The target is trafficking protein particle complex subunit 2-like protein, from a fungus of uncertain classification. The sequence shown may be just one domain.

Target sequence: MPFDVICIAVIGKTNNPLYIKNCSRNAAYPDLKCHYIAHTAIDLVEEKISTTKQADQYLGLLYALEELAVFGYITNTRVKFIIVTSLTDAAIKDQEMKALFRKIHNAYVALVSNPFWDPDAQRVISSPNFDRAIAQVAAGSSS

Starting binder, an 80-residue miniprotein with three helices: RIIFRQRQIIKLIKRNINDKEELYEFVTFMVEIVIVIFEREIEEEEKEEGEEDEEERRRRRKRRIKRIRRIFSLIIELLR

Predicted starting complex, target first:
Amino acid sequence: MPFDVICIAVIGKTNNPLYIKNCSRNAAYPDLKCHYIAHTAIDLVEEKISTTKQADQYLGLLYALEELAVFGYITNTRVKFIIVTSLTDAAIKDQEMKALFRKIHNAYVALVSNPFWDPDAQRVISSPNFDRAIAQVAAGSSS
Amino acid sequence: RIIFRQRQIIKLIKRNINDKEELYEFVTFMVEIVIVIFEREIEEEEKEEGEEDEEERRRRRKRRIKRIRRIFSLIIELLR
Repeated sequence: MPFDVICIAVIGKTNNPLYIKNCSRNAAYPDLKCHYIAHTAIDLVEEKISTTKQADQYLGLLYALEELAVFGYITNTRVKFIIVTSLTDAAIKDQEMKALFRKIHNAYVALVSNPFWDPDAQRVISSPNFDRAIAQVAAGSSS
Repeated sequence: RIIFRQRQIIKLIKRNINDKEELYEFVTFMVEIVIVIFEREIEEEEKEEGEEDEEERRRRRKRRIKRIRRIFSLIIELLR
């Protein structure tokens, strides 16, 4: 497989973190760095939205470090998804990243379709079903 | 427009780093990220100079300066 998923984040419409999961193998990547990367990604997502007149939800690569790449996605309701991946020699295809984001988006829609979910409460996501969906997204990149 | 909350990230970093060696390593990581973002924005600005109007370039520069100021403010707060 061309890359590993290191971290997945969900950021609320008010730019509050709703979910950050360290998906690195054996938790090898530090949790604190995952949080900081998600933090910096918010600013870049907002810049990308303000400088382009596109309707696409997939924002593509936000930035890359020596061994990591950070990708962004925004929903019509202004919820943001971030995927951090390892870098490999092979180029990461937009179709593969779009497929991963689409799975995250579907899981989020299922979560918020619960009639007891209050999107304005800005609560941290605590859902075993959501956790399993995110784990499958991270594992699917390596199948 | 939604504004990033600097104080929450400062509290998180301070809570999770207990010695100066770890702190300096994390600050290095923060600096590396800002440098990479800065270089990417400069490259994009140079490639788009002929197509982008002057107002868009000015807005991009203003956001870049604001981001850099926020990052250095974070670093100063952490090292205090």

The target's site has a helical surface that begins with Leu32, Lys33, His35, Tyr36 and His39 and continues through acidic Asp43 and Glu47. Alongside runs a strand bearing Tyr63 and Leu65. All structures and binding effects described here come from computation, and none has been measured. Each variant carries edits to the binder and is compared with the parent, the best design up to that point.

## Variant 1: positions 2 and 41

Together, p.Ile2Gln and p.Glu41His are predicted to impair binding severely. In helix 1, Ile2 only grazes target Asn15 and Glu46, and glutamine finds no lasting partner. In helix 2, His41 replaces a like-charge encounter with target Glu47 by a hydrogen bond. That looks helpful, so the contacts leave the decline unexplained. The starting design remains the parent.

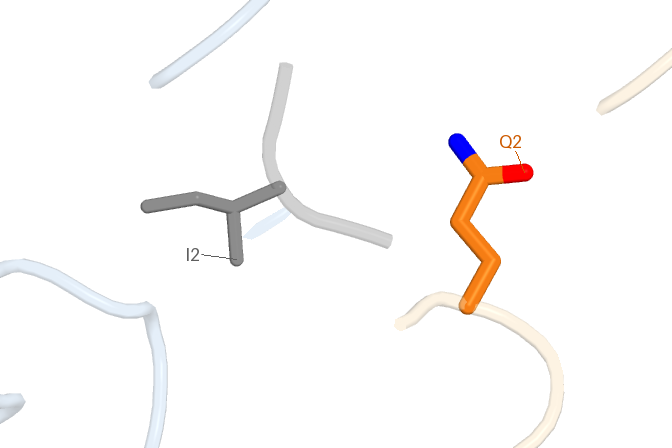
The p.Ile2Gln edit, with the old binder laid onto the new pose and no target residue near enough to draw; close-ups show old side chains in gray, new ones in orange and target residues in blue. In every panel, a dashed line is a polar contact in that particular model; a bond that most other predictions lack is treated as absent in the text.

## Variant 2: positions 9 and 12

The variant with p.Ile9Leu and p.Leu12Ser scores below the parent. Both positions lie in helix 1. Leu9 keeps isoleucine's contacts with target Tyr36 and His39. Leu12 rests on target Leu32 and His35, whereas the small, polar serine merely brushes Leu32. Lost nonpolar coverage is a plausible cause, though the edit at position 9 may contribute.

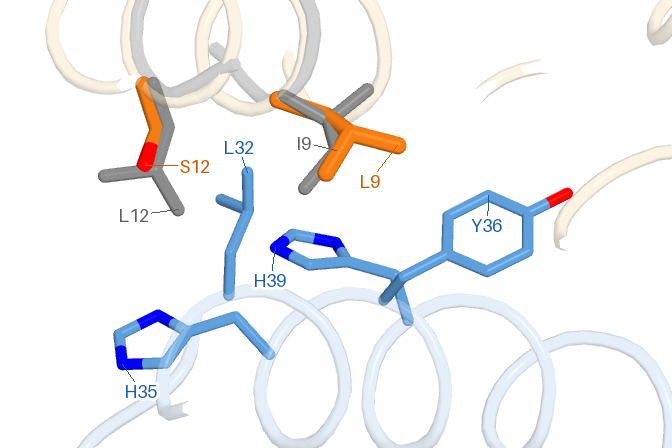
The p.Ile9Leu and p.Leu12Ser edits with target Leu32, His35, Tyr36 and His39.

## Variant 3: positions 63 and 70

The pair p.Arg63Met and p.Arg70Asn is predicted to improve binding. In helix 3, Arg63 lies at the fringe of target Glu47 and Thr51, and Arg70 forms a salt bridge with target Asp43. Neither replacement holds a steady contact, so the contacts do not explain the gain. Reduced charge crowding in this arginine-rich helix is one possibility. Both edits are carried forward in the new parent.

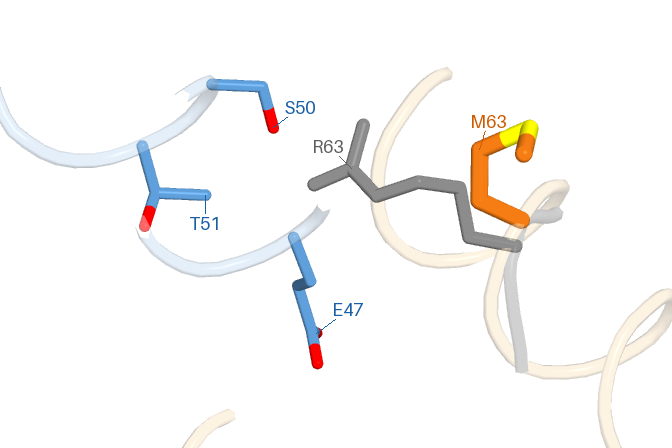
The p.Arg63Met edit with target Glu47, Ser50 and Thr51.

## Variant 4: positions 9 and 33

With p.Ile9Leu and p.Ile33Ala, the design is expected to be a much weaker binder. Leu9 again preserves the contacts with target Tyr36 and His39. Ile33, in helix 2, bridges the target's helix and strand by touching Tyr36, Tyr63 and Leu65, while alanine scarcely reaches Tyr36 and Leu65. The binder's Asn16 and Val36 also lose contacts. An underfilled hydrophobic center is the likeliest explanation.

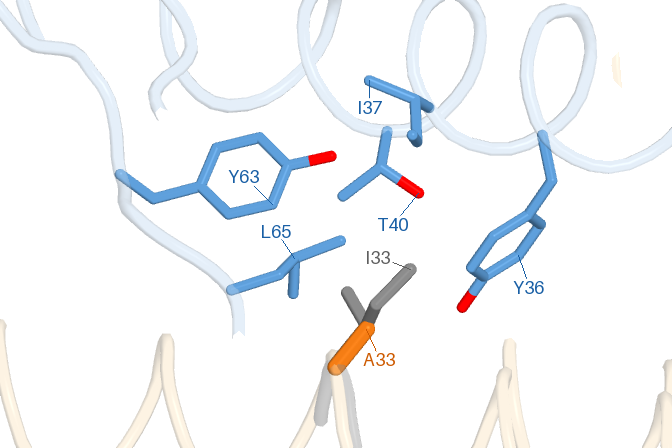
The p.Ile33Ala edit with target Tyr36, Ile37, Thr40, Tyr63 and Leu65.

## Variant 5: positions 4 and 9

Combining p.Phe4Gln with p.Ile9Asn is computed to be unfavorable. Position 4 has no stable target contact before or after. Asn9 stays against target Tyr36 and His39 and adds a hydrogen bond to His39, but the binder's Arg67 loses its salt bridge with target Glu47. Burying a polar amide costs it water contacts, which the new bond may not repay.

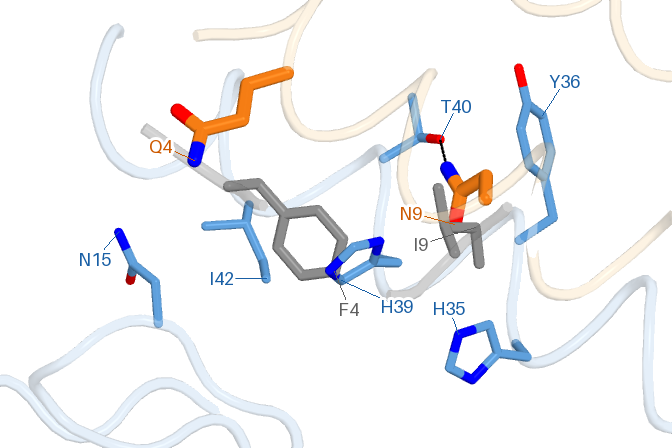
The p.Ile9Asn and p.Phe4Gln edits with target Asn15, His35, Tyr36, His39, Thr40 and Ile42.

## Variant 6: positions 26 and 67

The edits p.Phe26Ile and p.Arg67Leu are predicted to be highly damaging. The variant cannot be placed reliably on the target, so its contacts are unknown. In the parent, Phe26 of helix 2 covers target Leu32, Lys33 and Tyr36, and Arg67 of helix 3 pairs with target Glu47. Losing the broad ring, the charge or both could be responsible.

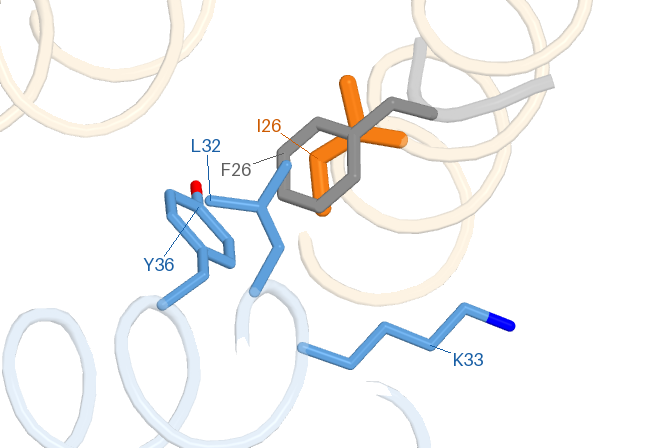
The p.Phe26Ile edit with target Leu32, Lys33 and Tyr36.

## Variant 7: positions 30 and 36

A design carrying p.Met30Lys and p.Val36Pro scores far below the parent. No dependable binding arrangement emerges. In the parent's helix 2, Met30 lies against target Tyr36, and Val36 against target Tyr63 and Leu65. Lysine brings charge to a nonpolar contact, and proline lacks the backbone hydrogen that a helix needs, so either could disrupt this face.

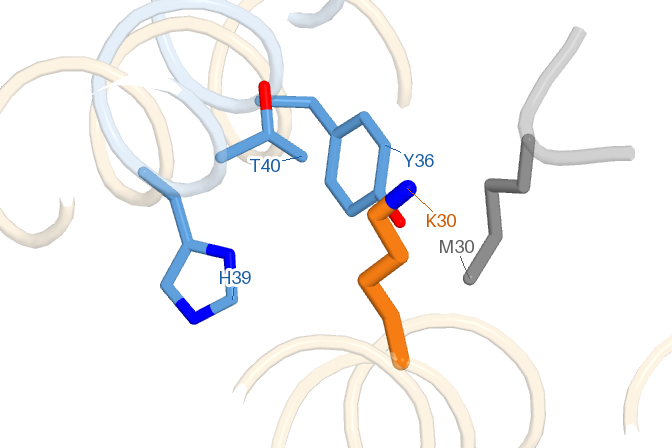
The p.Met30Lys edit, laid onto the earlier design's pose, with target Tyr36, His39 and Thr40.

## Variant 8: positions 29 and 33

Introducing p.Phe29Leu and p.Ile33Val is predicted to impair binding greatly. The modelled placement becomes uncertain. The parent's Phe29 spans target Lys33, Tyr36, Ile37 and Leu65, and Ile33, one turn along, shares Tyr36 and Leu65. Both replacements are hydrophobic but smaller, suggesting that this surface needs volume and shape as well as nonpolar character.

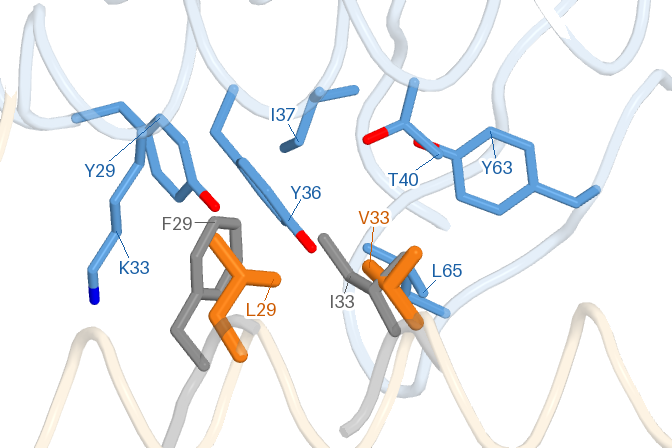
The p.Phe29Leu and p.Ile33Val edits with target Tyr29, Lys33, Tyr36, Ile37, Thr40, Tyr63 and Leu65.

## Variant 9: positions 13 and 68

An expected weaker binder results from p.Ile13Val and p.Ile68Leu. Val13 still touches target Leu32, as isoleucine does, but the binder's Leu12 and Asn16 lose their hold on that residue. Position 68, in helix 3, has no steady partner in either form. Helix 1 may simply enclose the target's Leu32 less snugly.

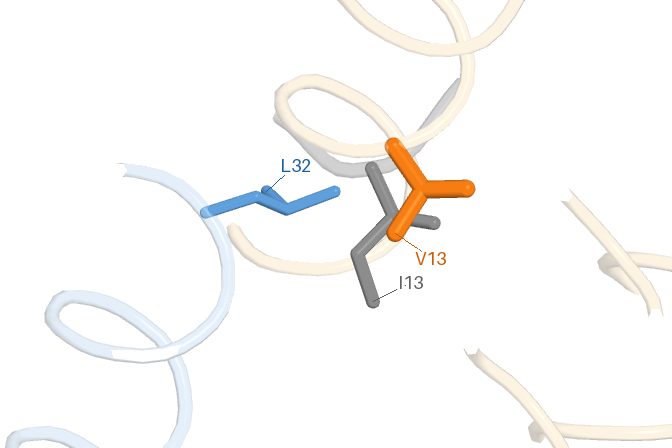
The p.Ile13Val edit with target Leu32.

## Variant 10: positions 4 and 26

The combination of p.Phe4Leu and p.Phe26Arg is computed to be strongly unfavorable. It yields no trustworthy model of the complex. Phe4 makes no regular target contact in the parent, so suspicion falls mainly on position 26. Arginine there would replace an aromatic ring with a positive charge beside target Leu32, Tyr36 and the likewise positive Lys33.

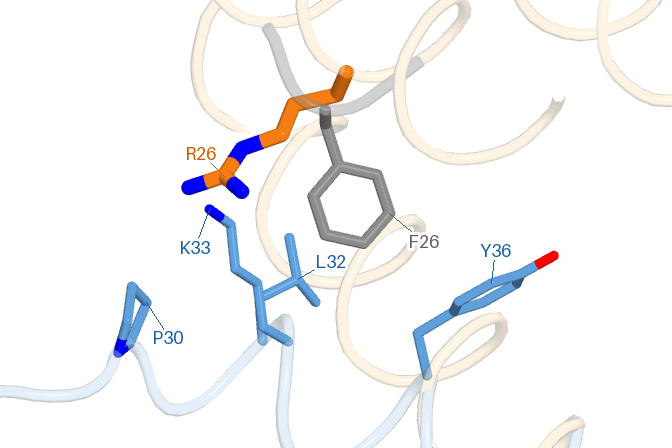
The p.Phe26Arg edit, laid onto the earlier design's pose, with target Pro30, Leu32, Lys33 and Tyr36.

## Variant 11: positions 9 and 36

Paired with p.Val36Ala, p.Ile9Lys scores below the parent. Lys9 retains target His39 and forms a salt bridge with target Asp43, but gives up Tyr36. Ala36 only skims the target strand where valine rests on Tyr63 and Leu65, and the binder's Arg40 loses a salt bridge with target Glu47. The new charge pair apparently does not offset these losses, whose individual costs cannot be separated.

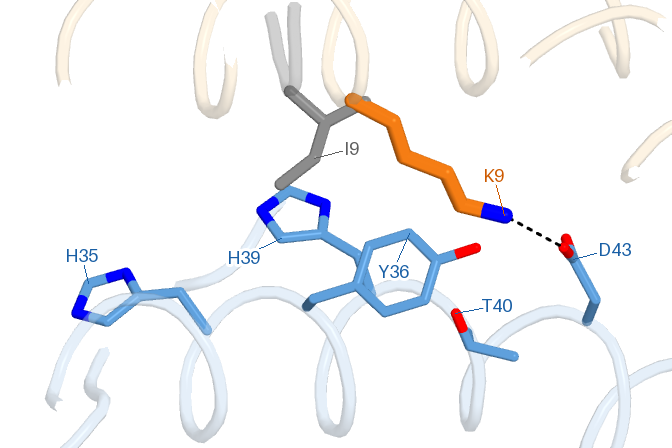
The p.Ile9Lys edit with target His35, Tyr36, His39, Thr40 and Asp43.

## Variant 12: positions 12 and 33

Binding is predicted to be heavily impaired by p.Leu12Asn with p.Ile33Ser. The binder's position on the target is left unresolved. Polar groups replace hydrocarbon in two places: Leu12 over target Leu32 and His35, and Ile33 among target Tyr36, Tyr63 and Leu65. The result fits the earlier declines with smaller residues at these positions.

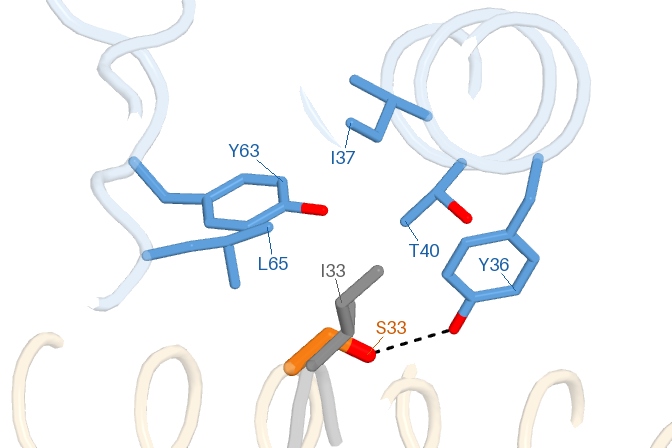
The p.Ile33Ser edit with target Tyr36, Ile37, Thr40, Tyr63 and Leu65.

## Variant 13: positions 30 and 56

With p.Met30Phe and p.Glu56His, the variant scores well below the parent, by a large margin. Its docking is too uncertain to interpret. Glu56 of helix 3 only brushes target Ser50 and Thr51 in the parent, whereas Met30 sits against target Tyr36. A rigid ring may not fit where flexible methionine does, although the histidine could also matter.

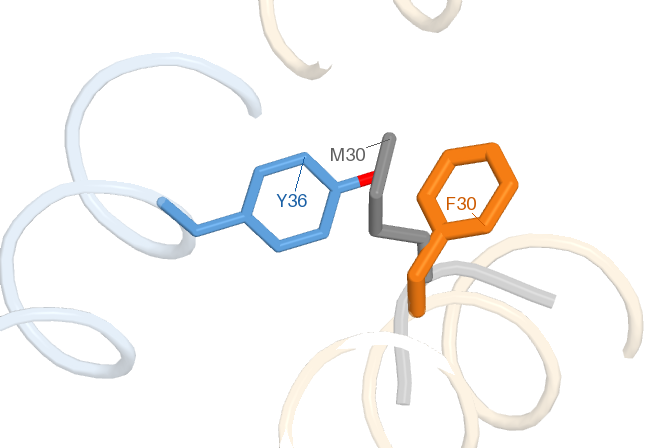
The p.Met30Phe edit with target Tyr36.

## Variant 14: positions 29 and 74

The pair p.Phe29Met and p.Leu74His is predicted to be severely damaging. No reliable arrangement is found. Methionine lacks the flat face that Phe29 offers to target Lys33, Tyr36, Ile37 and Leu65, as does the leucine tried earlier. Leu74 of helix 3 makes only glancing contact with target Tyr36, but a polar replacement might disturb the binder's own packing.

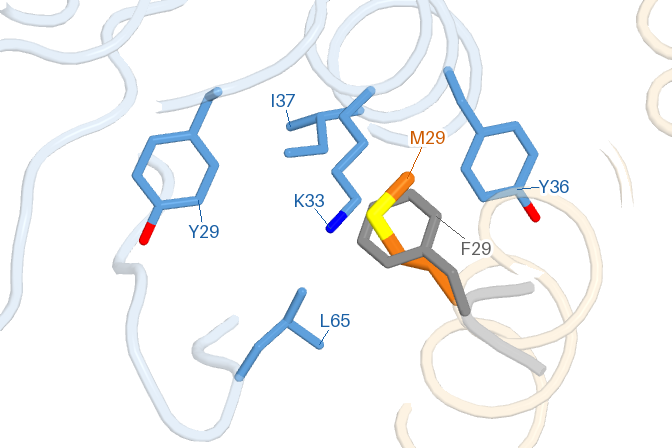
The p.Phe29Met edit with target Tyr29, Lys33, Tyr36, Ile37 and Leu65.

## Variant 15: positions 9 and 71

Together, p.Ile9Met and p.Ile71Ser are predicted to be advantageous. Met9 keeps target Tyr36 and His39 and also reaches His35. In helix 3, Ser71 gives up a marginal contact with target Tyr36, while the binder's Arg67 gains one with target Asp43. Methionine's long, flexible, uncharged chain may suit this cluster of rings, though neither edit is tested alone. This variant becomes the parent.

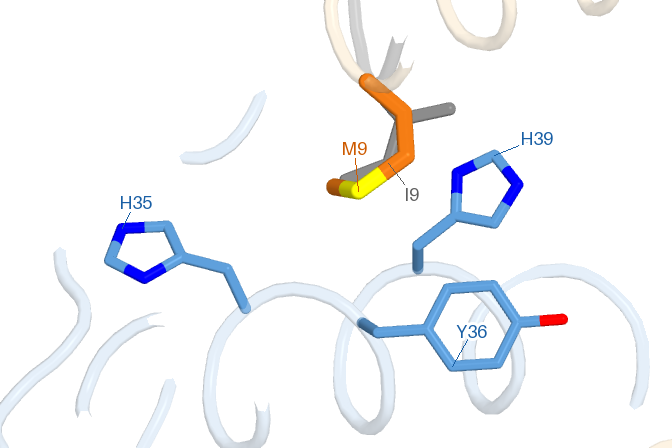
The p.Ile9Met edit with target His35, Tyr36 and His39.

## Variant 16: positions 32 and 36

Adding p.Glu32Arg and p.Val36Ala gives what is expected to be a stronger binder. In helix 2, Glu32 has no steady partner, but arginine lies along target Leu65 and forms a salt bridge with target Glu67. Ala36 again only skims the strand, while the binder's Arg40 gains a hydrogen bond to the backbone of target Leu61. Helix 3 loses contacts with target Glu47 and Thr51.

Since p.Val36Ala also appears in variant 11, it evidently does not ensure a gain. Here the arginine may make up for its lighter contact with the strand. Both edits pass into the new parent.

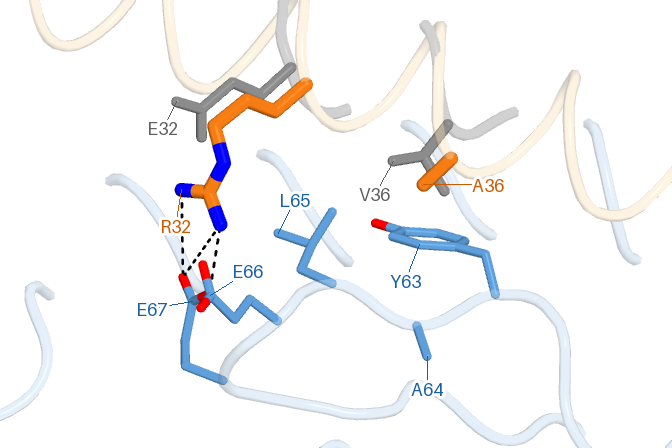
The p.Val36Ala and p.Glu32Arg edits with target Tyr63, Ala64, Leu65, Glu66 and Glu67.

## Variant 17: positions 26 and 44

The edits p.Phe26Met and p.Glu44Lys are computed to be highly unfavorable. Met26 touches the same target residues as phenylalanine, namely Leu32, Lys33 and Tyr36. Lys44 of helix 2 exchanges glutamate's faint contact with target Lys48 for a salt bridge with target Glu47. However, the binder shifts, with Phe29 leaving target Tyr36 and Arg40 releasing target Leu61. That displacement may outweigh the added bridge.

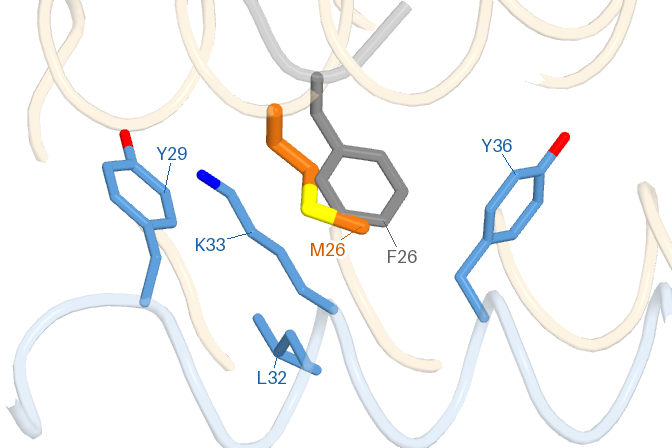
The p.Phe26Met edit with target Tyr29, Leu32, Lys33 and Tyr36.

## Variant 18: positions 44 and 75

Combined with p.Ile75Val, p.Glu44Lys scores far below the parent. Here Lys44 has no lasting partner, position 75 in helix 3 has none before or after, and the binder's Arg67 loses contact with target Asp43. These small changes hardly explain so large a decline. Lysine at 44 is shared with the previous variant and is therefore suspect, perhaps because it adds positive charge near target Lys48.

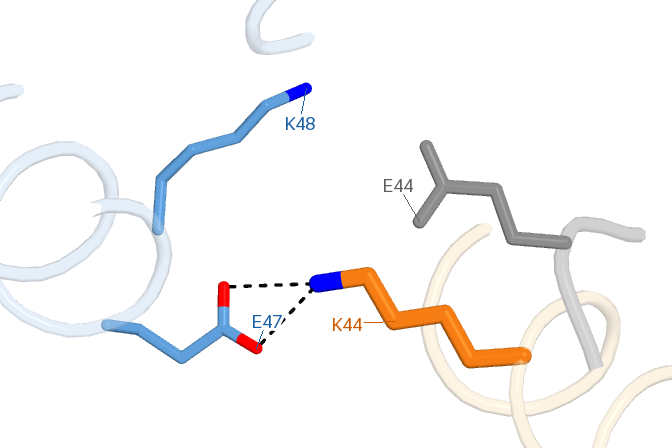
The p.Glu44Lys edit with target Glu47 and Lys48.

## Variant 19: positions 16 and 80

The pair p.Asn16Thr and p.Arg80Gln is predicted to be tolerated, leaving binding about the same. Thr16 in helix 1 preserves asparagine's contact with target Leu32, and the terminal residue 80 has no steady partner either way. The binder's Arg67 again loses target Asp43, so that loss need not be costly. The parent is retained.

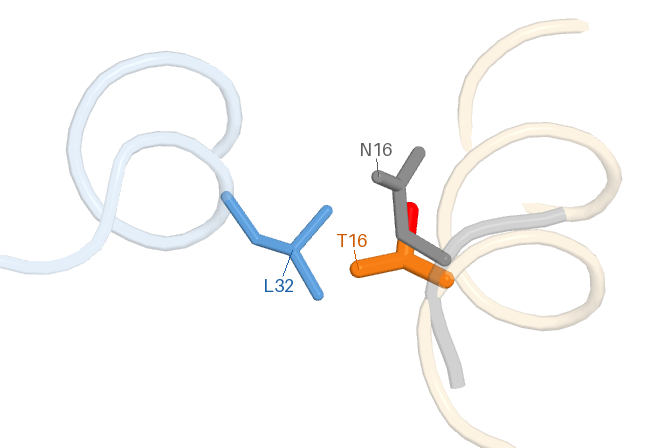
The p.Asn16Thr edit with target Leu32.

## The resulting design

The best design is variant 16, which accumulates p.Ile9Met, p.Glu32Arg, p.Val36Ala, p.Arg63Met, p.Arg70Asn and p.Ile71Ser. It is predicted to bind far better than the starting design, and its interface is modelled with confidence.

Final sequence: RIIFRQRQMIKLIKRNINDKEELYEFVTFMVRIVIAIFEREIEEEEKEEGEEDEEERRRRRKMRIKRIRNSFSLIIELLR

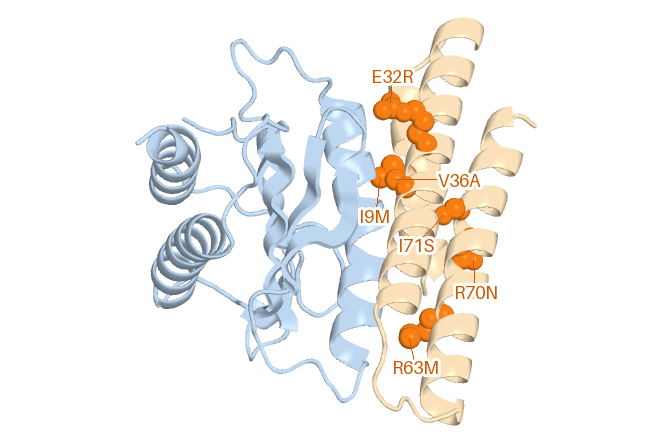
The whole final complex, with the target in pale blue, the binder in pale orange and side chains that differ from the start as orange spheres.

## What the predictions favor

The predictions favor a well-filled hydrophobic face around target Tyr36, extending to Leu32 on one side and to Tyr63 and Leu65 on the other. Binder helix 2 supplies it through aromatic Phe26 and Phe29, flexible Met30 and branched Ile33. Every variant altering one of these scores far lower, although each carries a second edit. On helix 1, the preference is for Leu12 and Ile13 over target Leu32, and for methionine at position 9 against target His35, Tyr36 and His39.

Around this center, the favored design places positive side chains near target acids: Arg5 with Asp43, Arg32 with Glu67 and Arg67 with Glu47. Its Glu25 pairs with target Lys33, and its Arg40 hydrogen-bonds to the target backbone at Leu61 and Leu62. Binder positions 16 and 80 appear to allow modest polar changes, and position 36 can be alanine alongside Arg32.

The predictions argue against shrinking the central side chains, making them polar or charged, placing proline in helix 2, or putting lysine at position 44. An added hydrogen bond or salt bridge is not enough by itself, and appears least promising when it comes at the expense of nonpolar packing.